# Nanobody design against a putative Vibrio quinol monooxygenase

A methionine on a helix is the landmark of this site, which spans helical surface, neighbouring strands and loops. The target is a putative quinol monooxygenase from an unclassified Vibrio, possibly a single domain of the protein, and the binder is a nanobody (VHH). All structures here are computed, as is every verdict on whether a mutation strengthens, weakens or maintains binding; none is measured.

Target sequence: MANLTILAKIEAKPGQSEFVKQEVLKLVTPSRQDEGCIEYRLQADNNNDGLFVMFEVWQSSEMLKKHMETEHFQAFVKNTEGKIEPLVVNEMTELA

Starting nanobody: EVQLVESGGGLVQAGGSLRLSCVASGITKGRLNLAWYRQPPGNERDWVATIIFGLKFYADSVKGRFTVSRDNAKNTLYLQMNSLEPEDTATYYCWDQNNDIWGQGTLVTVSS

Modelled complex:
Amino acid sequence: MANLTILAKIEAKPGQSEFVKQEVLKLVTPSRQDEGCIEYRLQADNNNDGLFVMFEVWQSSEMLKKHMETEHFQAFVKNTEGKIEPLVVNEMTELA
Amino acid sequence: EVQLVESGGGLVQAGGSLRLSCVASGITKGRLNLAWYRQPPGNERDWVATIIFGLKFYADSVKGRFTVSRDNAKNTLYLQMNSLEPEDTATYYCWDQNNDIWGQGTLVTVSS
């Protein structure tokens, strides 16, 4: 079965960039330890200090769902509530 | 191609409830990550709710009153709207994040 590639866009509301950056950084190490995680790499936009993109590769959508149920992911959601724009999660096909 | 059709809008008195549906068809790839938006008369579209892999997210203005849900067998997204207020009057749209496809909208009017 092909792996699931994800681009997750996390955009901080005005004035929240540093807070959101710290919260999303906290996700990286625990998420890399989640079952089925192949890649979990945080990107910061060079022109918008509130815009972050997580590049993720998972063994399956079931593993991604389990990741989103973890305490570390739930804490991220709770801590950033009201401080980010609506999350956008794009499912991708790796072409090369 | 993905097509989205909203239904369930109508006229309701303040304090009332409505349930909106968004039926998706033409799904050929990937999993639909779906959202509800609304456009009040004369205003911009505002985000209402999103469902991503079973996780539900809500705008502050609707939290506790609206519930988003999905029936995968029917390829249908629902929005249960309770304790409706006149400020909820809007055309409600379903949006597919992956395909950037919008439905035609369903009008909800909440009278005082």

Numbering runs sequentially along each chain and follows no antibody scheme. In the starting model, the nanobody's CDR2 lies against the target's M68, while CDR1 and CDR3 hydrogen-bond to the target strand from V88 to E91. Each candidate is built on the best design so far, and mutations always refer to the nanobody.

## 1. N33D

N33D puts a negative charge in CDR1, where the asparagine hydrogen-bonds to the backbone of the target's V89. The prediction is a worse binder, and the starting design stays. No reliable pose emerges. Aspartate cannot donate a hydrogen bond as the amide can, and it may be repelled by the target's nearby E91.

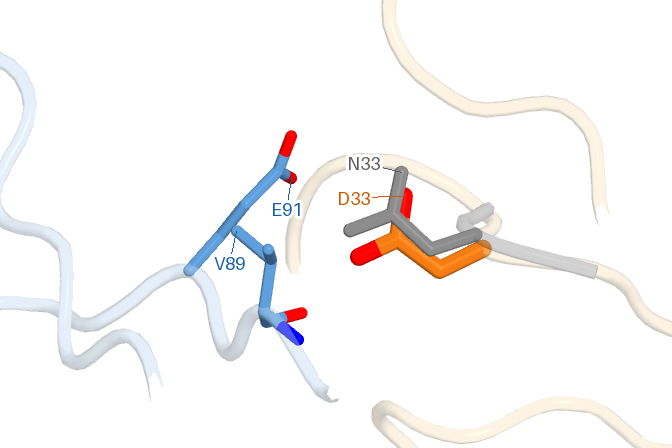
N33D laid onto the earlier design's pose near target V89 and E91, with the old side chain gray, the new one orange and target residues blue. These views use one predicted model apiece and draw its polar contacts as dashes; the text follows the consensus of the predictions, so the two can differ.

## 2. N98D

N98D makes the same exchange in CDR3, where the asparagine hydrogen-bonds to the target's N90 and the backbone of E91. Introducing it lowers predicted affinity, so it is dropped. The placement on the target is again uncertain. An acid probably sits poorly so close to E91.

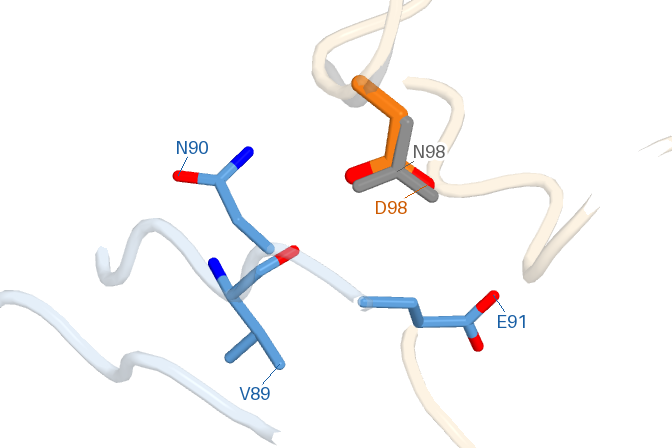
N98D laid onto the earlier design's pose, with target V89, N90 and E91.

## 3. L55I

L55I moves the branch point of a CDR2 side chain that rests on the target's M68 and F73. For this variant, the computed strength of binding persists, and the starting design remains the best. Isoleucine keeps M68 and trades F73 for E69. Nearby, the nanobody's F57 gains M68 as F53 loses it, so the packing seems rearranged without net benefit.

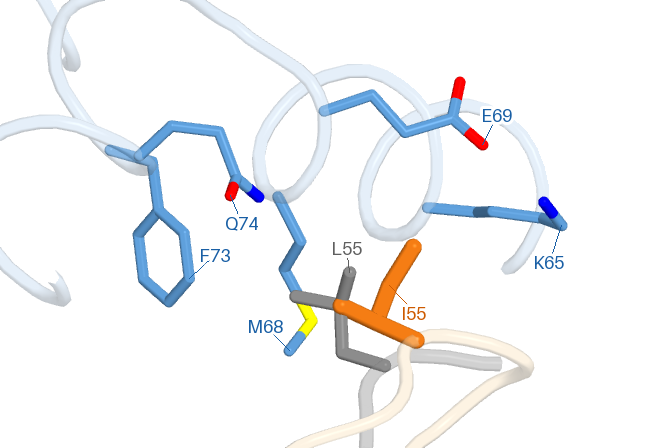
L55I with target K65, M68, E69, F73 and Q74.

## 4. L55V

L55V shortens that same leucine on the target's M68 and F73. Next to the starting design, the variant is predicted to bind better, and it becomes the best design so far. Valine lies against the target's K65, M68 and E69. The nanobody's F53 now reaches the target's I6, although N33 loses its hydrogen bond to the target's V89. A smaller side chain may let CDR2 settle more comfortably on the helix.

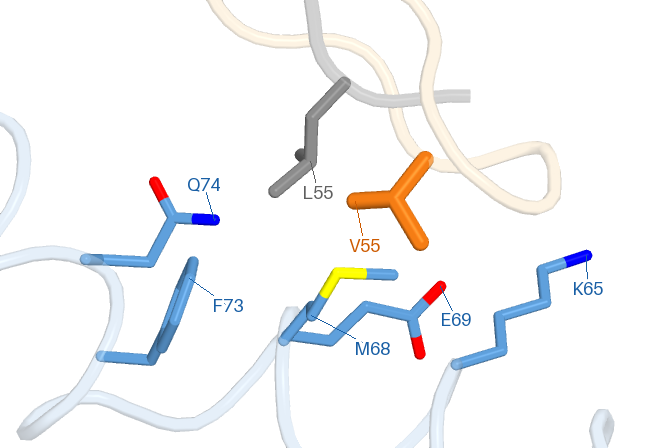
L55V with target K65, M68, E69, F73 and Q74.

## 5. F53N

F53N puts a small amide in place of the CDR2 ring that contacts the target's I6, L64 and M68. The modelled outcome for engagement of the target is a large loss, and the mutation is discarded. The complex has no dependable pose. Asparagine is probably too small and polar to cover this hydrophobic patch.

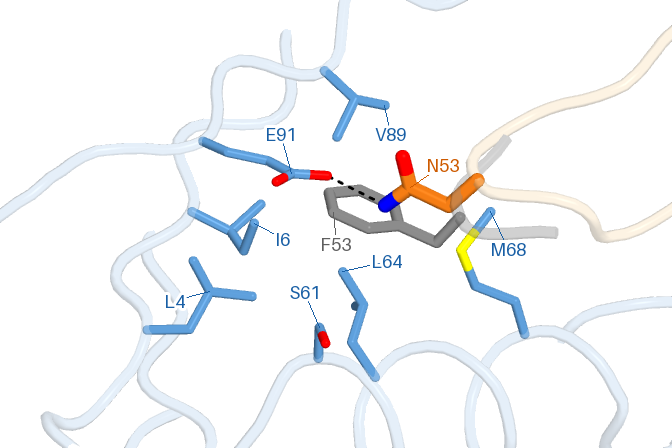
F53N with target residues including I6, L64 and M68.

## 6. F53R

F53R offers a long, positive side chain to the same patch, the target's I6, L64 and M68. The prediction is a far worse binder, so phenylalanine stays. Again no convincing pose is found. The target's E91 is nearby, but any attraction to it apparently cannot repay the cost of placing a charge among nonpolar residues.

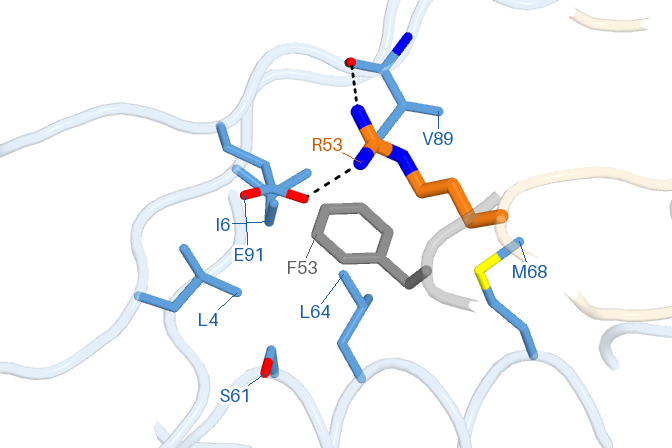
F53R with target residues including I6, L64, M68 and E91.

## 7. I52W, W95M and N98Y

This candidate combines I52W in CDR2 with W95M and N98Y in CDR3. On the target, I52 touches M68 and V89, W95 covers P86 and V88, and N98 hydrogen-bonds to the V89 backbone. Introducing all three keeps predicted affinity about level, and none is carried forward from here.

W52 retains only M68 and M95 only P86, while Y98 rests against N90 without the hydrogen bond. The nanobody's D60 gains a salt bridge to the target's K78. Gains and losses may cancel, but this candidate cannot separate them.

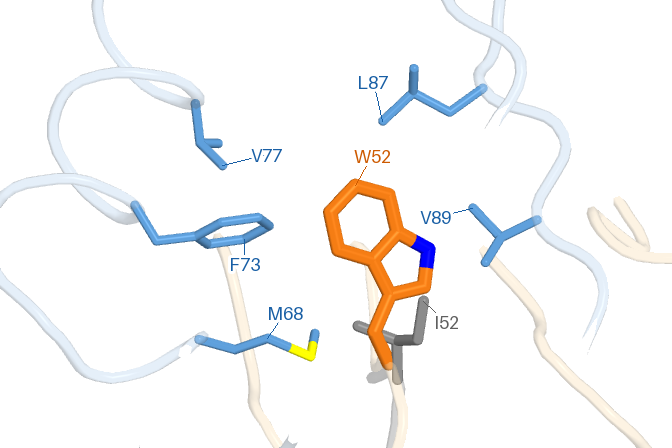
I52W with target M68, F73, V77, L87 and V89.

## 8. R31I

R31I replaces a CDR1 arginine that forms a salt bridge with the target's E91. The predicted strength of binding shrinks, and arginine is kept. Isoleucine makes no lasting contact with the target. The nanobody's N33 and Q97 gain hydrogen bonds to the backbone of the target's V89, but these apparently do not make up for the lost charge pair.

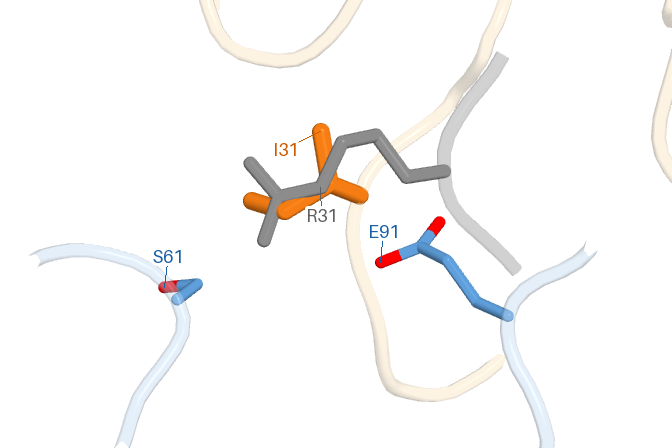
R31I with target S61 and E91.

## 9. G30P

G30P stiffens CDR1 at a glycine that has no regular contact with the target. Next to the best design so far, the variant is expected to bind equally well, and it is not adopted. Proline also stays clear of the target. A hydrogen bond to the target's V89 passes from the nanobody's N98 to Q97, plausibly an even trade.

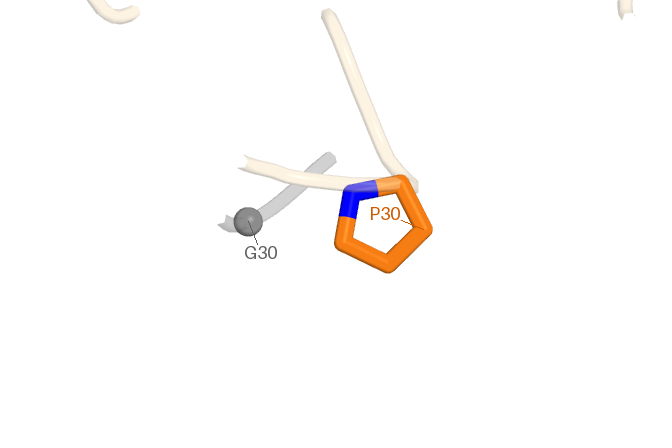
G30P, with the old binder laid onto the new pose and no target residue close enough to draw.

## 10. V55W

V55W places the largest side chain where valine meets the target's K65, M68 and E69. The computed outcome is a large loss of engagement, so valine remains. The variant cannot be placed with confidence. Since leucine and isoleucine fit here and valine is favored over them, the likely problem is a lack of room against the helix.

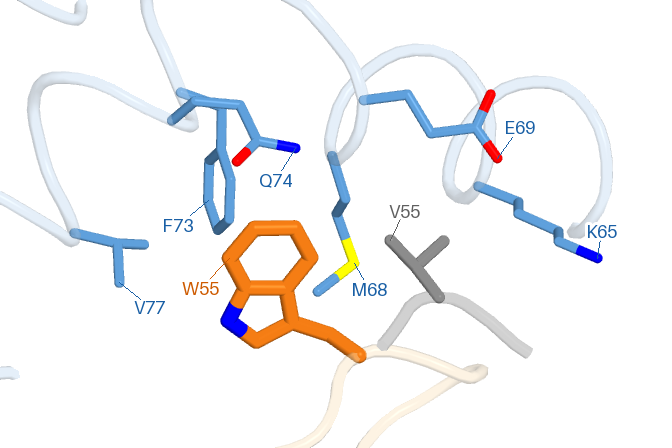
V55W with target residues including K65, M68 and E69.

## 11. I52W

I52W, now alone, enlarges the CDR2 residue that touches the target's M68 and V89. The prediction is a better binder, and it becomes the best design so far. Tryptophan spreads across the target's M68, F73 and L87, probably filling the hydrophobic space between helix and strand more fully. The nanobody's N33 also gains a hydrogen bond to the target's E91. This suggests that W95M, N98Y or both offset the benefit in candidate 7.

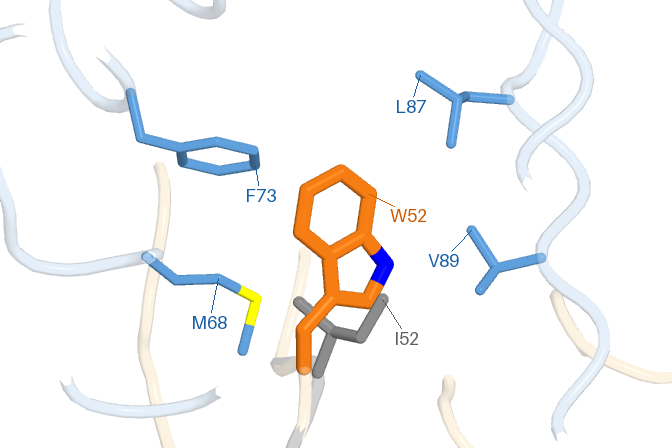
I52W with target M68, F73, L87 and V89.

## 12. F53L

F53L swaps ring for aliphatic chain at a position that now contacts the target's L4, S61, L64, M68 and E91. Introducing it raises predicted affinity, and it is carried forward. Leucine sits along the target helix on S61, L64, K65 and M68, while the nanobody's W52 loses the target's F73 and L87. Unlike asparagine and arginine, leucine keeps the position nonpolar, and its shape may suit the helix better than a flat ring.

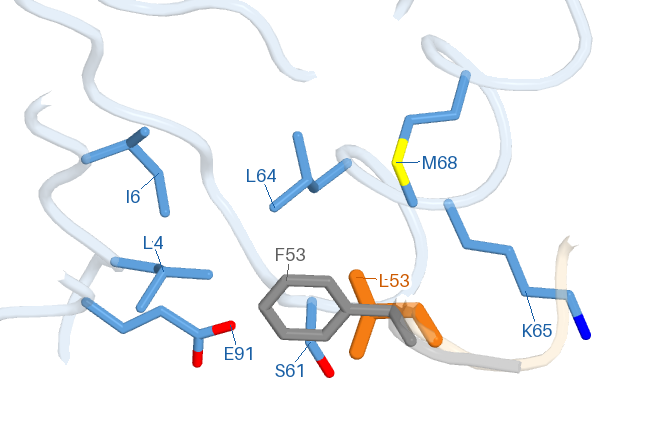
F53L with target residues including S61, L64, K65 and M68.

## 13. L53I

L53I substitutes an isomer for the leucine on the target's S61, L64, K65 and M68. The modelled strength of binding shrinks sharply, and leucine stays. Isoleucine keeps these contacts except S61, which hardly explains so large a drop. Branching next to the backbone may strain the loop; hydrophobicity alone seems insufficient here.

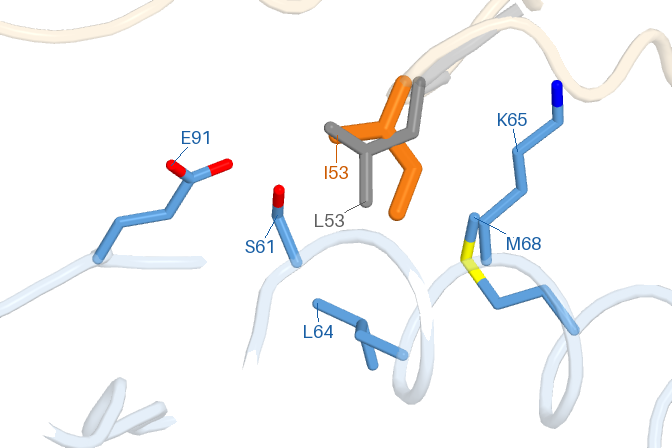
L53I with target S61, L64, K65, M68 and E91.

## 14. N33Q, N98Q and D100G

N33Q and N98Q lengthen two amides, and D100G removes an acid from CDR3. On the target, N33 hydrogen-bonds to E91, N98 to N90 and the V89 backbone, and D100 leans on V88. Next to the best design so far, this variant is predicted to bind better, and all three mutations are kept.

Q33 holds the bond to E91, Q98 keeps only its backbone bond to N90, and G100 makes no stable contact. The nanobody's W52 and W95 gain hydrogen bonds to the target's E91 and L87 backbone, respectively. Better pairing along the strand or reduced negative charge could be responsible, but no single mutation can be credited.

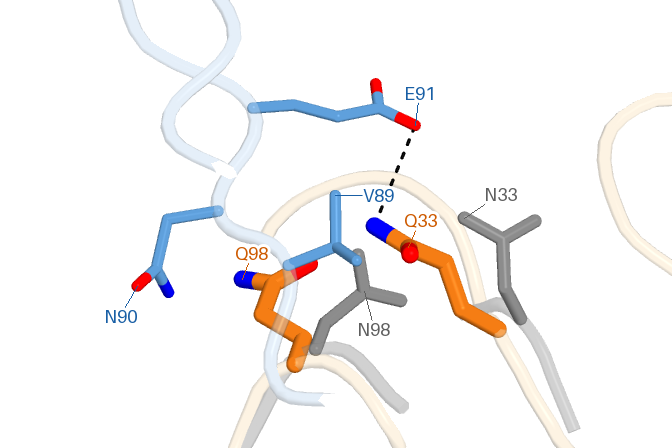
N98Q and N33Q with target V89, N90 and E91.

## 15. W52A

W52A strips away the ring that covers the target's L64, M68 and V89 and hydrogen-bonds to E91. The predicted outcome for engagement is a large loss, so tryptophan stays. The nanobody adopts a different pose, with alanine touching only the target's L87. Tryptophan ranks above isoleucine and far above alanine, which suggests that bulk here anchors the interface.

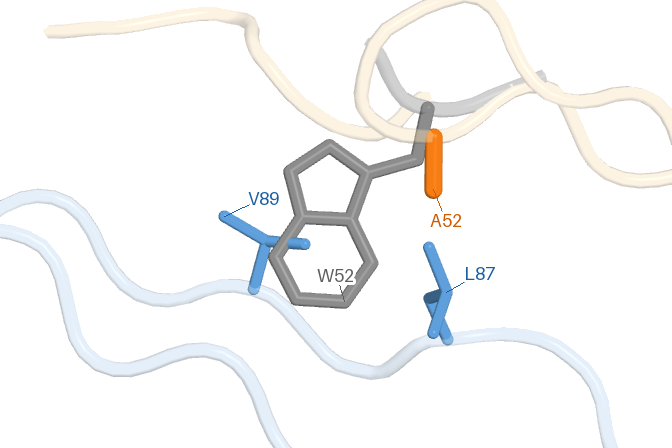
W52A, with the old binder laid onto the new pose, near target L87 and V89.

## 16. A59M

A59M extends a CDR2 residue that only grazes the target's E81. The prediction is essentially no change in binding, and alanine is retained. Methionine does lie against E81, but the nanobody's R31 and V55 lose packing with the target's E91 and K65, respectively. A nonpolar contact with a charged loop residue probably adds little.

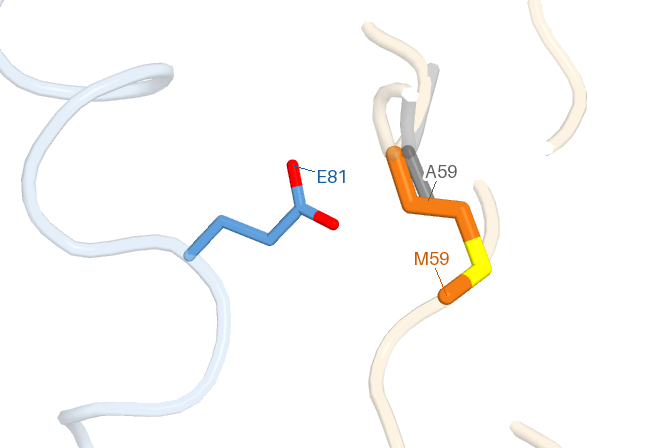
A59M with target E81.

## 17. Y58N

Y58N removes a CDR2 ring that makes no sustained contact with the target. Introducing it keeps computed affinity about the same, and the best design so far is unchanged. Asparagine does not reach the target either, so this side chain appears to matter little to the interface.

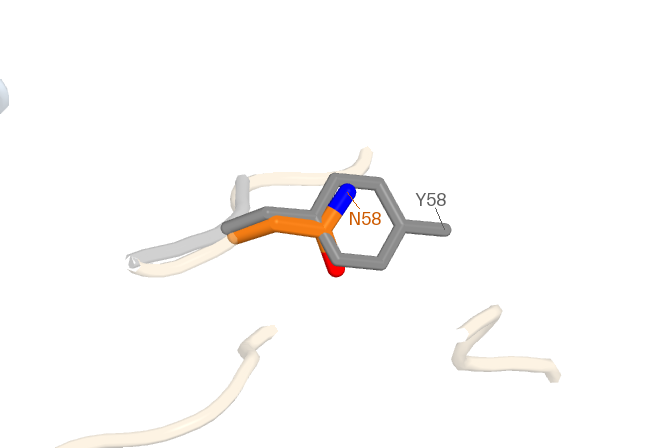
Y58N, with no target residue close enough to draw.

## 18. Q33Y

Q33Y puts an aromatic side chain where glutamine hydrogen-bonds to the target's E91. The predicted strength of binding persists, and glutamine stays. Tyrosine also bonds to E91, though the nanobody's W52 loses its own bond to that residue. Asparagine, glutamine and tyrosine can all donate a hydrogen bond and aspartate cannot, so that ability seems to matter more than size.

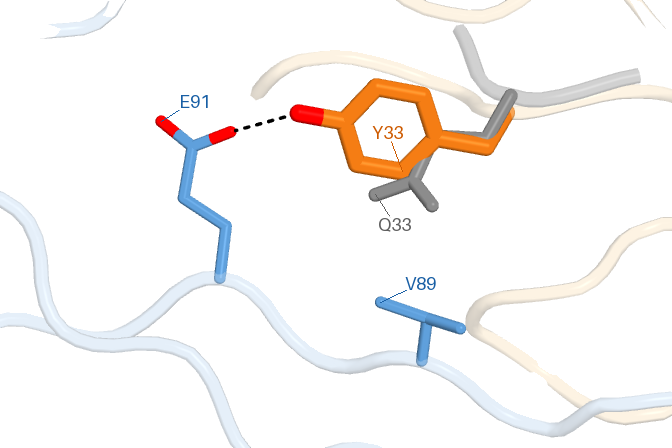
Q33Y with target V89 and E91.

## 19. L53K, A59G and Q98E

This candidate combines L53K, A59G and Q98E. On the target, L53 lies on S61, L64, K65 and M68, A59 brushes E81, and Q98 bonds through its backbone to N90. Next to the best design so far, the variant is predicted to bind far worse, and it is discarded. No trustworthy pose results. Lysine at 53 echoes F53R and an acid at 98 echoes N98D, so both are suspects, but their effects cannot be separated from each other or from A59G.

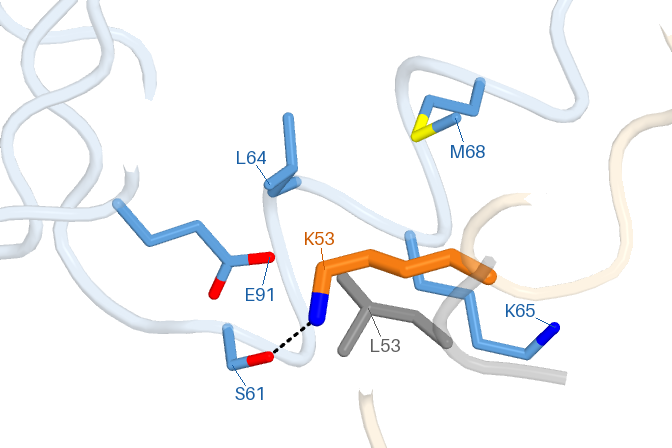
L53K with target S61, L64, K65, M68 and E91.

## The resulting design

The best design overall is candidate 14, which carries N33Q, I52W, F53L, L55V, N98Q and D100G. It is predicted to bind far better than the starting nanobody, and its interface is modelled with confidence.

Final nanobody: EVQLVESGGGLVQAGGSLRLSCVASGITKGRLQLAWYRQPPGNERDWVATIWLGVKFYADSVKGRFTVSRDNAKNTLYLQMNSLEPEDTATYYCWDQQNGIWGQGTLVTVSS

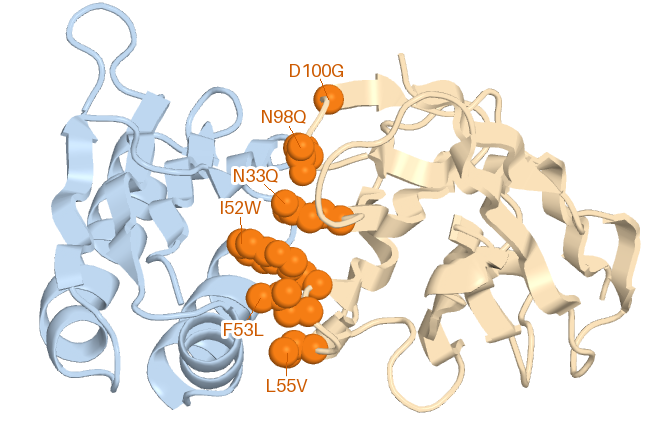
The whole final complex, with the target pale blue, the binder pale orange and side chains that differ from the start as orange spheres.

## What this target wants from a binder

The predictions favor a closely fitted hydrophobic CDR2 around the target's M68: a bulky tryptophan at 52, leucine at 53 and a small valine at 55. The nanobody's F57 extends this surface to the target's F73 and V77.

Around the target's E91, they favor a positive arginine at nanobody position 31 and a neutral hydrogen-bond donor at 33. In the final model, the nanobody's W95, Q97 and Q98 hydrogen-bond along the target's L87 to N90, and framework residues Y37 and W102 cover the target's P86. Nanobody positions 30, 58 and 59 tolerate the single mutations tried, with no predicted gain.

The predictions argue against acids at nanobody positions 33 and 98, losing the arginine at 31, a small residue at 52, polar or charged side chains or isoleucine at 53, and a large ring at 55.